# Designing a minibinder for an acidic ankyrin repeat surface

How does a small protein grip a surface crowded with glutamate and aspartate? Carboxylates are well hydrated, and a binder that covers them must make up for the water it displaces. This is the problem posed by a largely helical site on an ankyrin repeat domain-containing protein from Actinomycetes.

Target sequence: MTEPDLSALRERAEHGDTSATDELIELATELGDLLELRRLADAGNPTATDELIQLAAEQGDLQELRRLSDRGNATATDQLIELATELDNMDELKRLADQGSTTAAEQLAELTAE

Starting binder, 86 residues: SRARKRLRFLLRLLGKDLDRVDEYEAALRDPDRAFALAIELLREAIDQGNASGQSSVLRAFLPYVKEEGKDEIRRIARRARRAAFQ

Co-folded model of the target and the binder:
């Protein structure tokens, strides 16, 4: 029995094999492979997008969450606010509040009231 | 503490009483209690259709559960994310 070949899975996925795409997402999720999940998410795969957000949130990857938030993803925005609050990143919270996030404004007010 | 901030944010996301933060923080000291609580809150987030709540549970609890518990929590969350695309 042979181990799955990552390059073979990528080639199959690039040719529209949804089974291979699902396997890539599962493997990238298990390995914490943010680059692979990003490639799949940027290609439009919604499952990969959700896994990317979860991985970025677990890793505390502010840059990835900001990128996804700037593209309009509401879940990424929520995770960005949570991470910024955890880190006392008031600049990020102010930026998000200025963009219209009432949640970010509330978190910023709480941090500055301390 | 960062743990306490995660729990406060999670409680707000789920619509739960912030007075419970001390109870939840105490549960983090016992990996079996942390696991049981994480499962309870994850199921609640799933029932709410609350993707942000699901992610927040993982952030708040994964550092405090045993490795095999992490696998179970991740599996439940992945299944819920996949079901959302049917």
């Amino acid at each position: 029995m042979t181990e799955p070949d990552l390059s073979a899975l990528r080639e199959r996925a690039e040719h529209g094999d949804t089974s291979a795409t699902d396997e890539l997402i599962e493997l990238a999720t298990e390995l914490g492979d943010l680059l692979e999940l990003r490639r799949l998410a940027d290609a439009g795969n919604p499952t990969a997008t959700d896994e990317l957000i979860q991985l970025a949130a677990e890793q505390g990857d502010l840059q990835e969450l900001r990128r996804l938030s700037d593209r309009g993803n509401a879940t990424a925005t929520d995770q960005l606010i949570e991470l910024a609050t955890e880190l006392d990143n008031m600049d990020e919270l102010k930026r998000l509040a200025d963009q219209g996030s009432t949640t970010a404004a509330e978190q910023l007010a709480e941090l500055t009231a301390e | 503490s960062r743990a306490r901030k995660r729990l406060r944010f999670l409680l707000r996301l789920l619509g739960k009483d912030l007075d419970r933060v001390d109870e939840y923080e105490a549960a983090l000291r016992d990996p079996d209690r942390a696991f049981a609580l994480a499962i309870e809150l994850l199921r609640e987030a799933i029932d709410q259709g609350n993707a942000s709540g699901q992610s927040s549970v993982l952030r708040a609890f994964l550092p405090y559960v045993k490795e095999e518990g992490k696998d179970e929590i991740r599996r439940i969350a992945r299944r819920a994310r996949r079901a959302a695309f049917q």

Every structure and binding outcome here is computed, not measured. The binder meets the target through helices 1, 4 and 5. Each step alters the incumbent, the best design so far, and is judged against it.

## R12E

Does R12E strengthen binding? No, predicted binding gets far weaker. R12, in binder helix 1, forms a salt bridge with target E110, whereas the variant has no reliable pose. Facing one carboxylate with another probably turns attraction into repulsion.

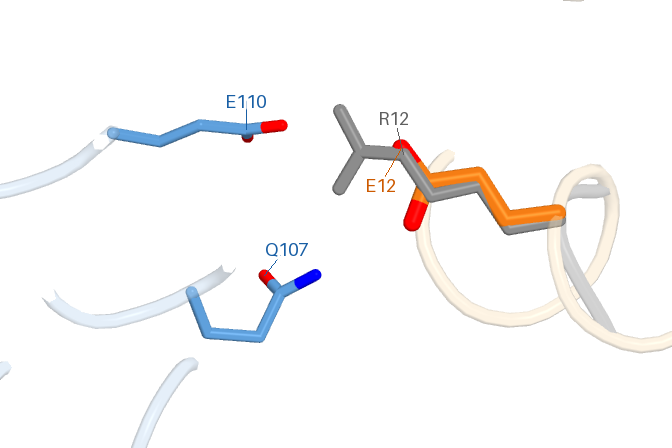
R12E laid onto the incumbent's pose near target Q107 and E110, with the old side chain gray, the new one orange and target residues blue. Here and below, any dashes link polar atoms that lie close in one sampled model; the description keeps to bonds found in a majority of the models.

## F9Q

Will F9Q let the binder engage the target more strongly? No, far less strongly in the prediction. F9, also in helix 1, rests against target I81, E82 and Q107. With glutamine the binder's placement becomes uncertain, suggesting that a flexible amide cannot replace the ring's broad packing surface.

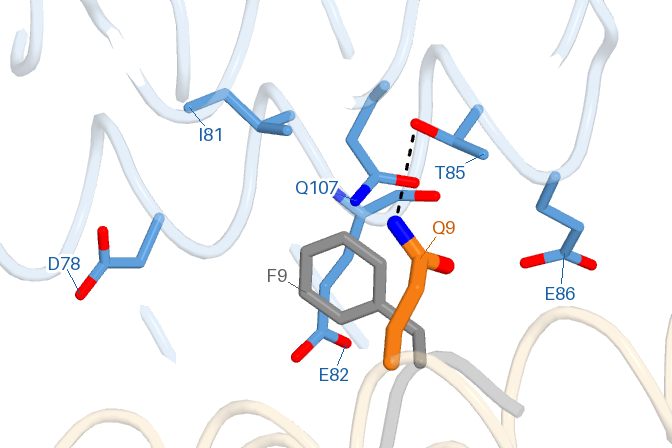
F9Q with target I81, E82 and Q107.

## S52E

What is the expected effect of S52E on affinity? A large decrease. S52, in binder helix 4, hydrogen-bonds to target D78 and makes a backbone hydrogen bond to target Q79. The variant finds no convincing fit, plausibly because glutamate brings bulk and negative charge up against an aspartate.

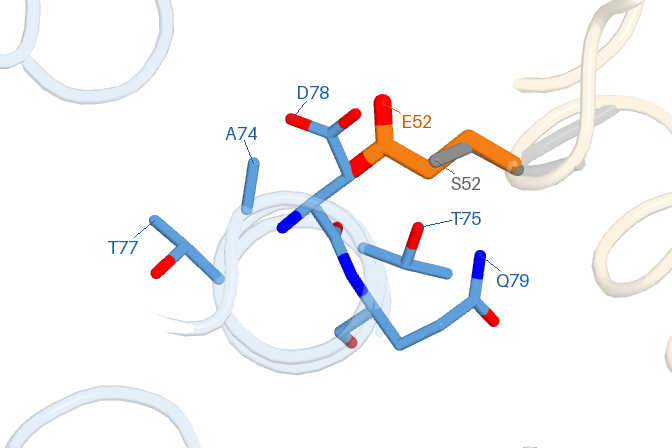
S52E laid onto the incumbent's pose near target D78 and Q79.

## S55N

What happens to binding with S55N? It is predicted to improve greatly. In helix 4, serine hydrogen-bonds to target Q54 and touches target Q79. Asparagine gives up that bond but packs against both glutamines, and binder L62 gains contact with target E58. The larger side chain may fill the space better. S55N is carried forward.

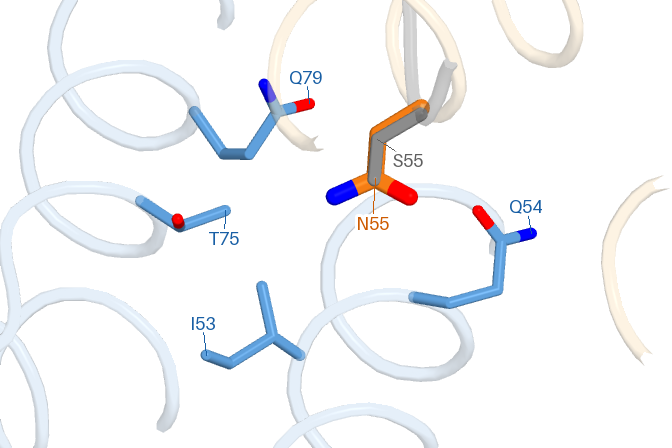
S55N with target Q54 and Q79.

## F9Y

Is F9Y likely to strengthen binding? No, it is predicted to weaken it. Tyrosine retains the packing against target I81, E82 and Q107 and adds a hydrogen bond to the backbone of target D78. These contacts do not explain the loss, though stripping water from the hydroxyl may cost more than the bond returns.

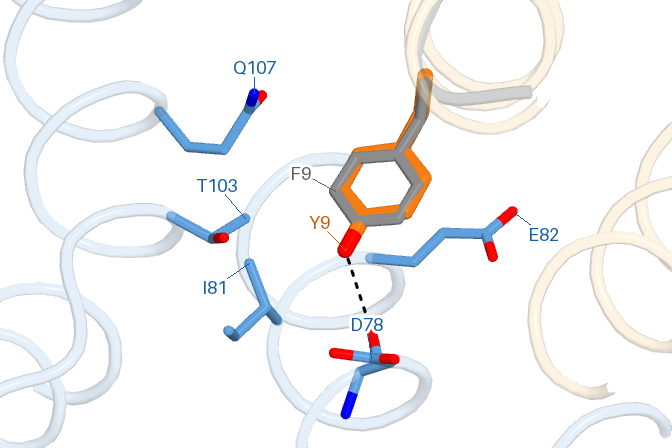
F9Y with target D78, I81, E82 and Q107.

## R6N, S52R, S56T and L62M

Do R6N, S52R, S56T and L62M strengthen binding? No, modelled binding gets far weaker. The original residues provide, respectively, a salt bridge to target E86, hydrogen bonds to target D78 and E82, and packing against target E58. The variant cannot be placed reliably. Crowding at binder position 52 is plausible, but no single change can be blamed.

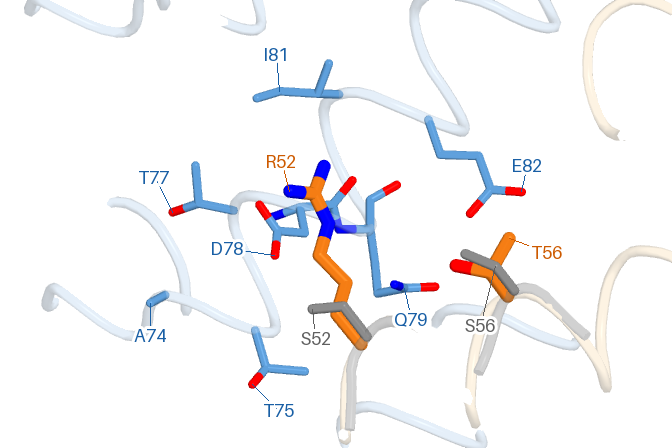
S52R and S56T laid onto the incumbent's pose near target D78, Q79 and E82.

## K5R, F9Y, A51R and F85Q

Will K5R, F9Y, A51R and F85Q let the binder engage more strongly? Yes, according to the prediction, and all four enter the incumbent.

Binder R5 keeps lysine's contacts with target E86 and D88 and also reaches target L111, E114 and the T85 backbone. In helix 4, A51 only grazes target T75, while R51 packs against it and pairs with target D50. In helix 5, Q85 preserves phenylalanine's packing against target P46 and T47 and hydrogen-bonds to that same aspartate. Binder Y9 again bonds to the target D78 backbone, and binder S52 loses its backbone bond to target Q79. Since F9Y alone is unfavorable, the other changes may be outweighing it.

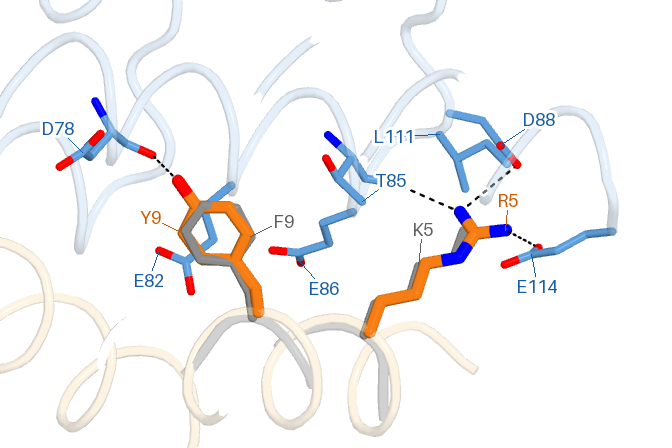
F9Y and K5R with target D78, E82, T85, D88 and E114.

## R51Y

How is affinity expected to shift with R51Y? It falls sharply. Tyrosine loses the salt bridge to target D50 and only brushes target T75. Hydrogen bonds gained from binder S52 and R81 to target Q79 and Q54 apparently cannot compensate for the missing charge pair.

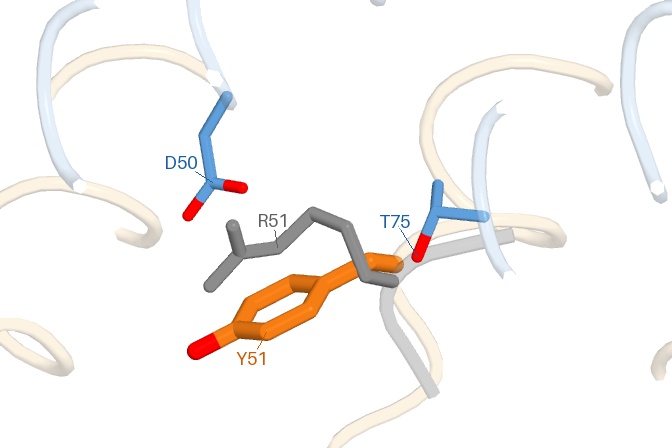
R51Y with target D50 and T75.

## R6L, R12M, R59M and R82Y

What happens if we go with R6L, R12M, R59M and R82Y? Predicted binding gets much weaker. In the incumbent, R6 pairs with target E86, R12 with target E106 and E110, R59 with target E82 and E86, and R82 with target E26 and E51. No dependable pose remains, probably because all three contacting helices lose salt bridges at once.

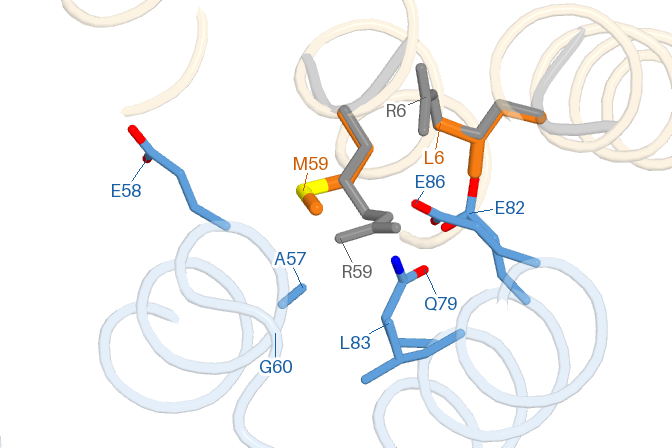
R59M and R6L laid onto the incumbent's pose near target A57, E82 and E86.

## L13Q

Is L13Q likely to strengthen binding? No, the prediction is weaker binding. L13, in helix 1, scarcely reaches target D78, and glutamine makes no lasting contact. Meanwhile binder N55 loses its packing against target Q54, and binder R59 its salt bridge to target E82. Leucine may therefore help position other interface residues.

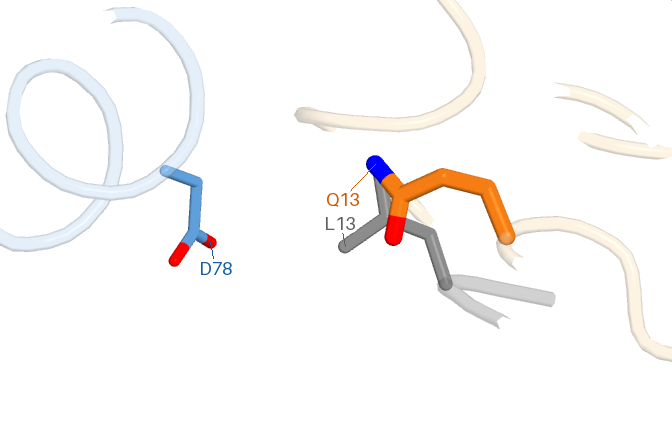
L13Q with target D78.

## R5M, L13Y, R59K and R74M

Do R5M, L13Y, R59K and R74M tighten binding? No, computed binding is far weaker. Methionine cannot reproduce the salt bridges from binder R5 to target D88 and E114, or from binder R74 to target E58. Tyrosine enlarges peripheral position 13, and lysine may not match R59's hold on target E82, E86 and the A57 backbone. The variant has no trustworthy pose, and these effects cannot be separated.

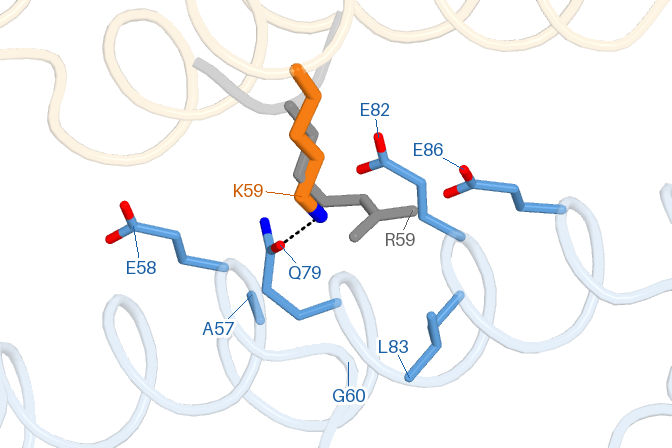
R59K with target A57, E82 and E86.

## R82A

Will R82A let the binder engage more strongly? No, less strongly in the model. R82, in helix 5, pairs with target E26 and E51 and hydrogen-bonds to target T29. Alanine keeps none of these contacts, and a new hydrogen bond from binder S56 to target Q79 seems insufficient to replace them.

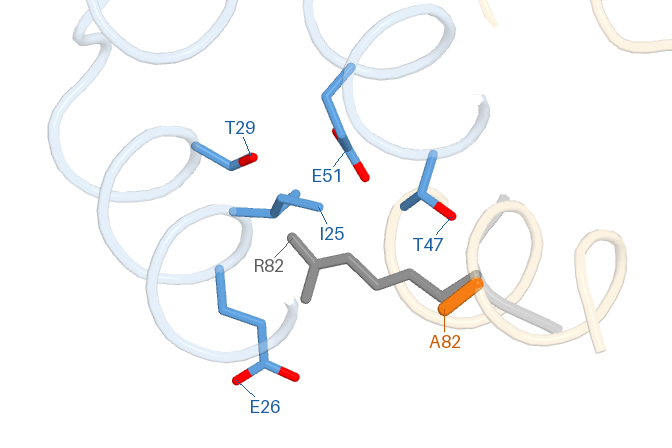
R82A with target E26, T29 and E51.

## R12H

What is the expected effect of R12H on affinity? A large decrease. Salt bridges to target E106 and E110 give way to a glancing contact with target T103, although binder S52 regains its backbone bond to target Q79. Histidine is shorter and mostly neutral, so this position probably needs reach and positive charge.

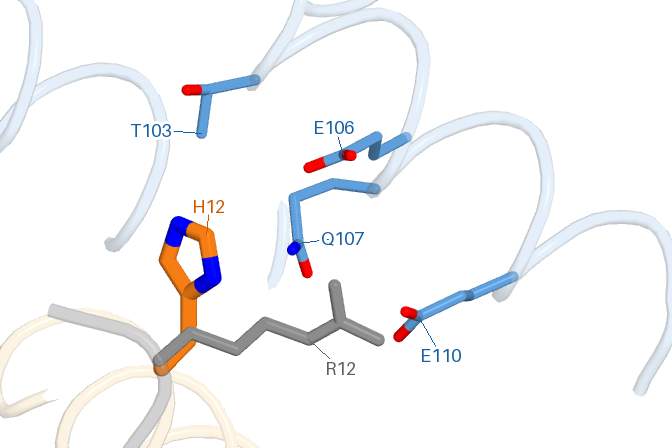
R12H with target T103, E106 and E110.

## E40R, R51Y, L58R and R82E

What happens to binding with E40R, R51Y, L58R and R82E? It is predicted to get far weaker. Neither new arginine finds a salt bridge on the target: R40, in helix 3, stays out of contact, and R58 lies against target Q54 just as leucine does. Binder position 51 loses its pairing with target D50, and position 82 its pairings with target E26 and E51. Given the single changes at these two positions, both losses probably contribute.

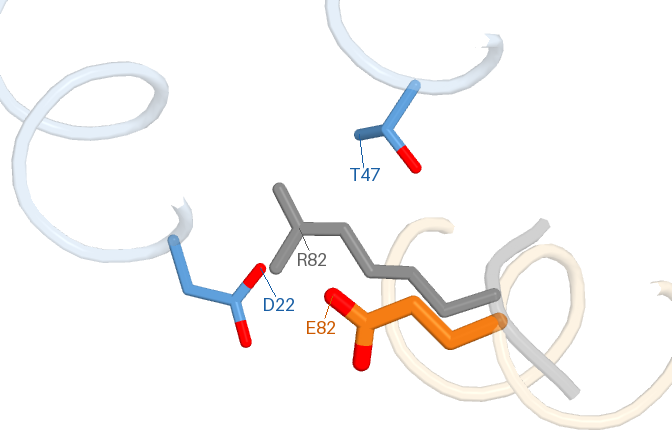
R82E near target D22 and T47, with the old binder laid onto the new pose.

## R12I, N55R, R82A and Q85F

Are R12I, N55R, R82A and Q85F likely to strengthen binding? No, they are predicted to weaken it greatly. They remove two salt-bridging arginines, put a long side chain beside target Q54 and Q79, and take away the amide that bonds to target D50. No clear pose emerges. Earlier steps make binder positions 12 and 82 suspects, without clearing the others.

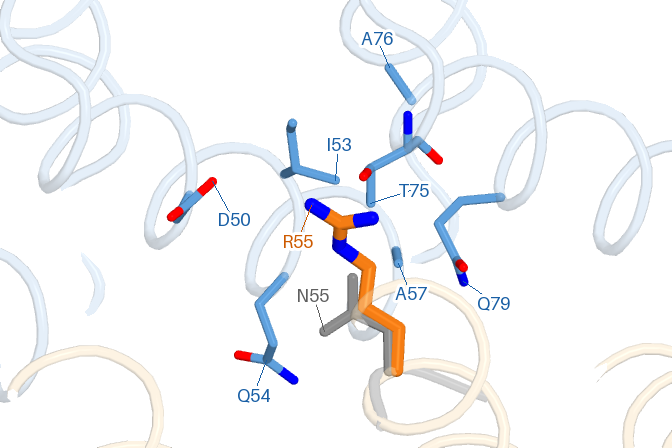
N55R laid onto the incumbent's pose near target Q54 and Q79.

## R51K

Does R51K strengthen binding? Yes, predicted binding improves, and lysine joins the incumbent. It keeps the salt bridge to target D50 and packs against that residue instead of target T75. Its compact charged tip may suit the aspartate's position better than arginine's broad guanidinium group.

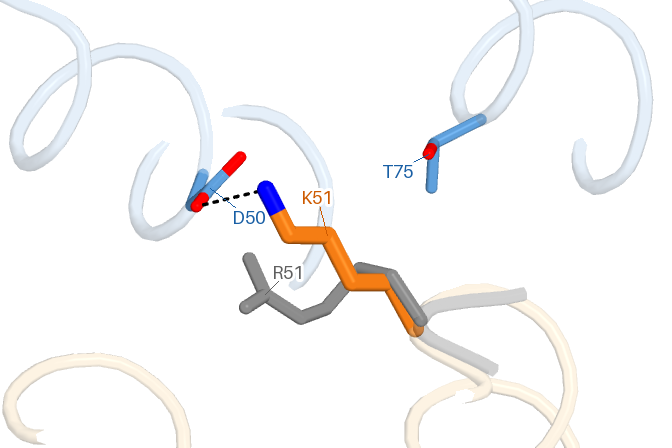
R51K with target D50 and T75.

## K51N

Will K51N let the binder engage more strongly? No, it is modelled to engage far less strongly. Short, neutral asparagine merely skims target D50 and T75, and the salt bridge disappears. As with tyrosine, the likely cause is the lost charge.

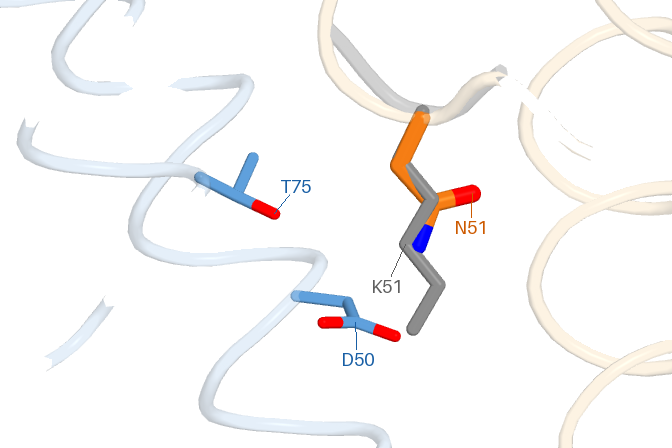
K51N with target D50 and T75.

## R5K

What shift in affinity is expected for R5K? None to speak of, so the incumbent keeps arginine. Lysine drops the hydrogen bond to the target T85 backbone, but leans on target E86 and preserves the salt bridge to target D88. Binder R81 also stops packing against target E51. Either positive side chain appears adequate at position 5.

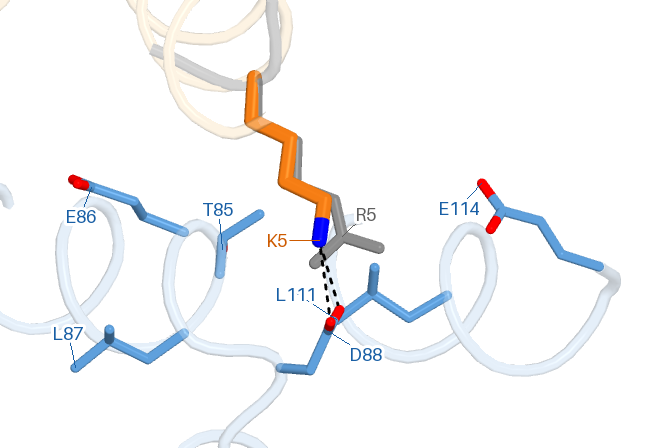
R5K with target T85, E86 and D88.

## The resulting design

The best design is the incumbent established by R51K. It differs from the start by K5R, F9Y, A51K, S55N and F85Q, and is predicted to bind far better, with a confidently modelled interface.

Final sequence: SRARRRLRYLLRLLGKDLDRVDEYEAALRDPDRAFALAIELLREAIDQGNKSGQNSVLRAFLPYVKEEGKDEIRRIARRARRAAQQ

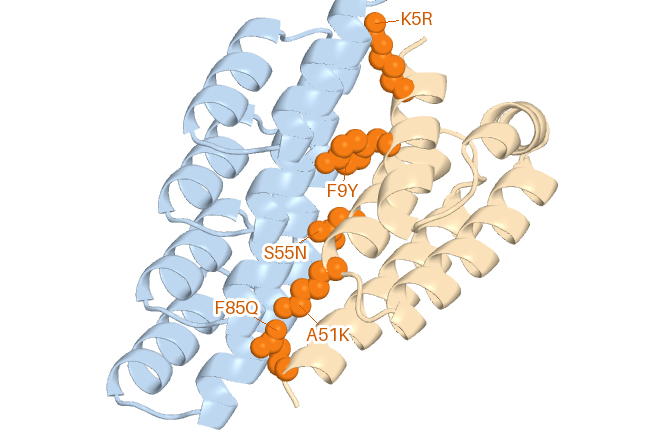
The final complex, with the target pale blue, the binder pale orange and side chains that differ from the start as orange spheres.

## What this target wants

The predictions favor long, positive side chains placed within reach of the target's carboxylates. The clearest cases are binder R12 opposite target E110, K51 opposite target D50, and R82 opposite target E26 and E51. Binder position 5 accepts lysine or arginine. Binder R6, R8, R59, R74 and R81 also form salt bridges, though none is tested alone.

Among these charges, the predictions favor asparagine at binder position 55, small serine at 52, leucine at 13 and an aromatic ring at 9. Phenylalanine beats tyrosine there in the direct comparison, and Y9, like Q85, arrives only as part of a group.

They disfavor neutralizing or reversing the paired charges, replacing the ring with an amide, and putting glutamate beside target D78. An extra hydrogen bond alone is no assurance of better predicted binding.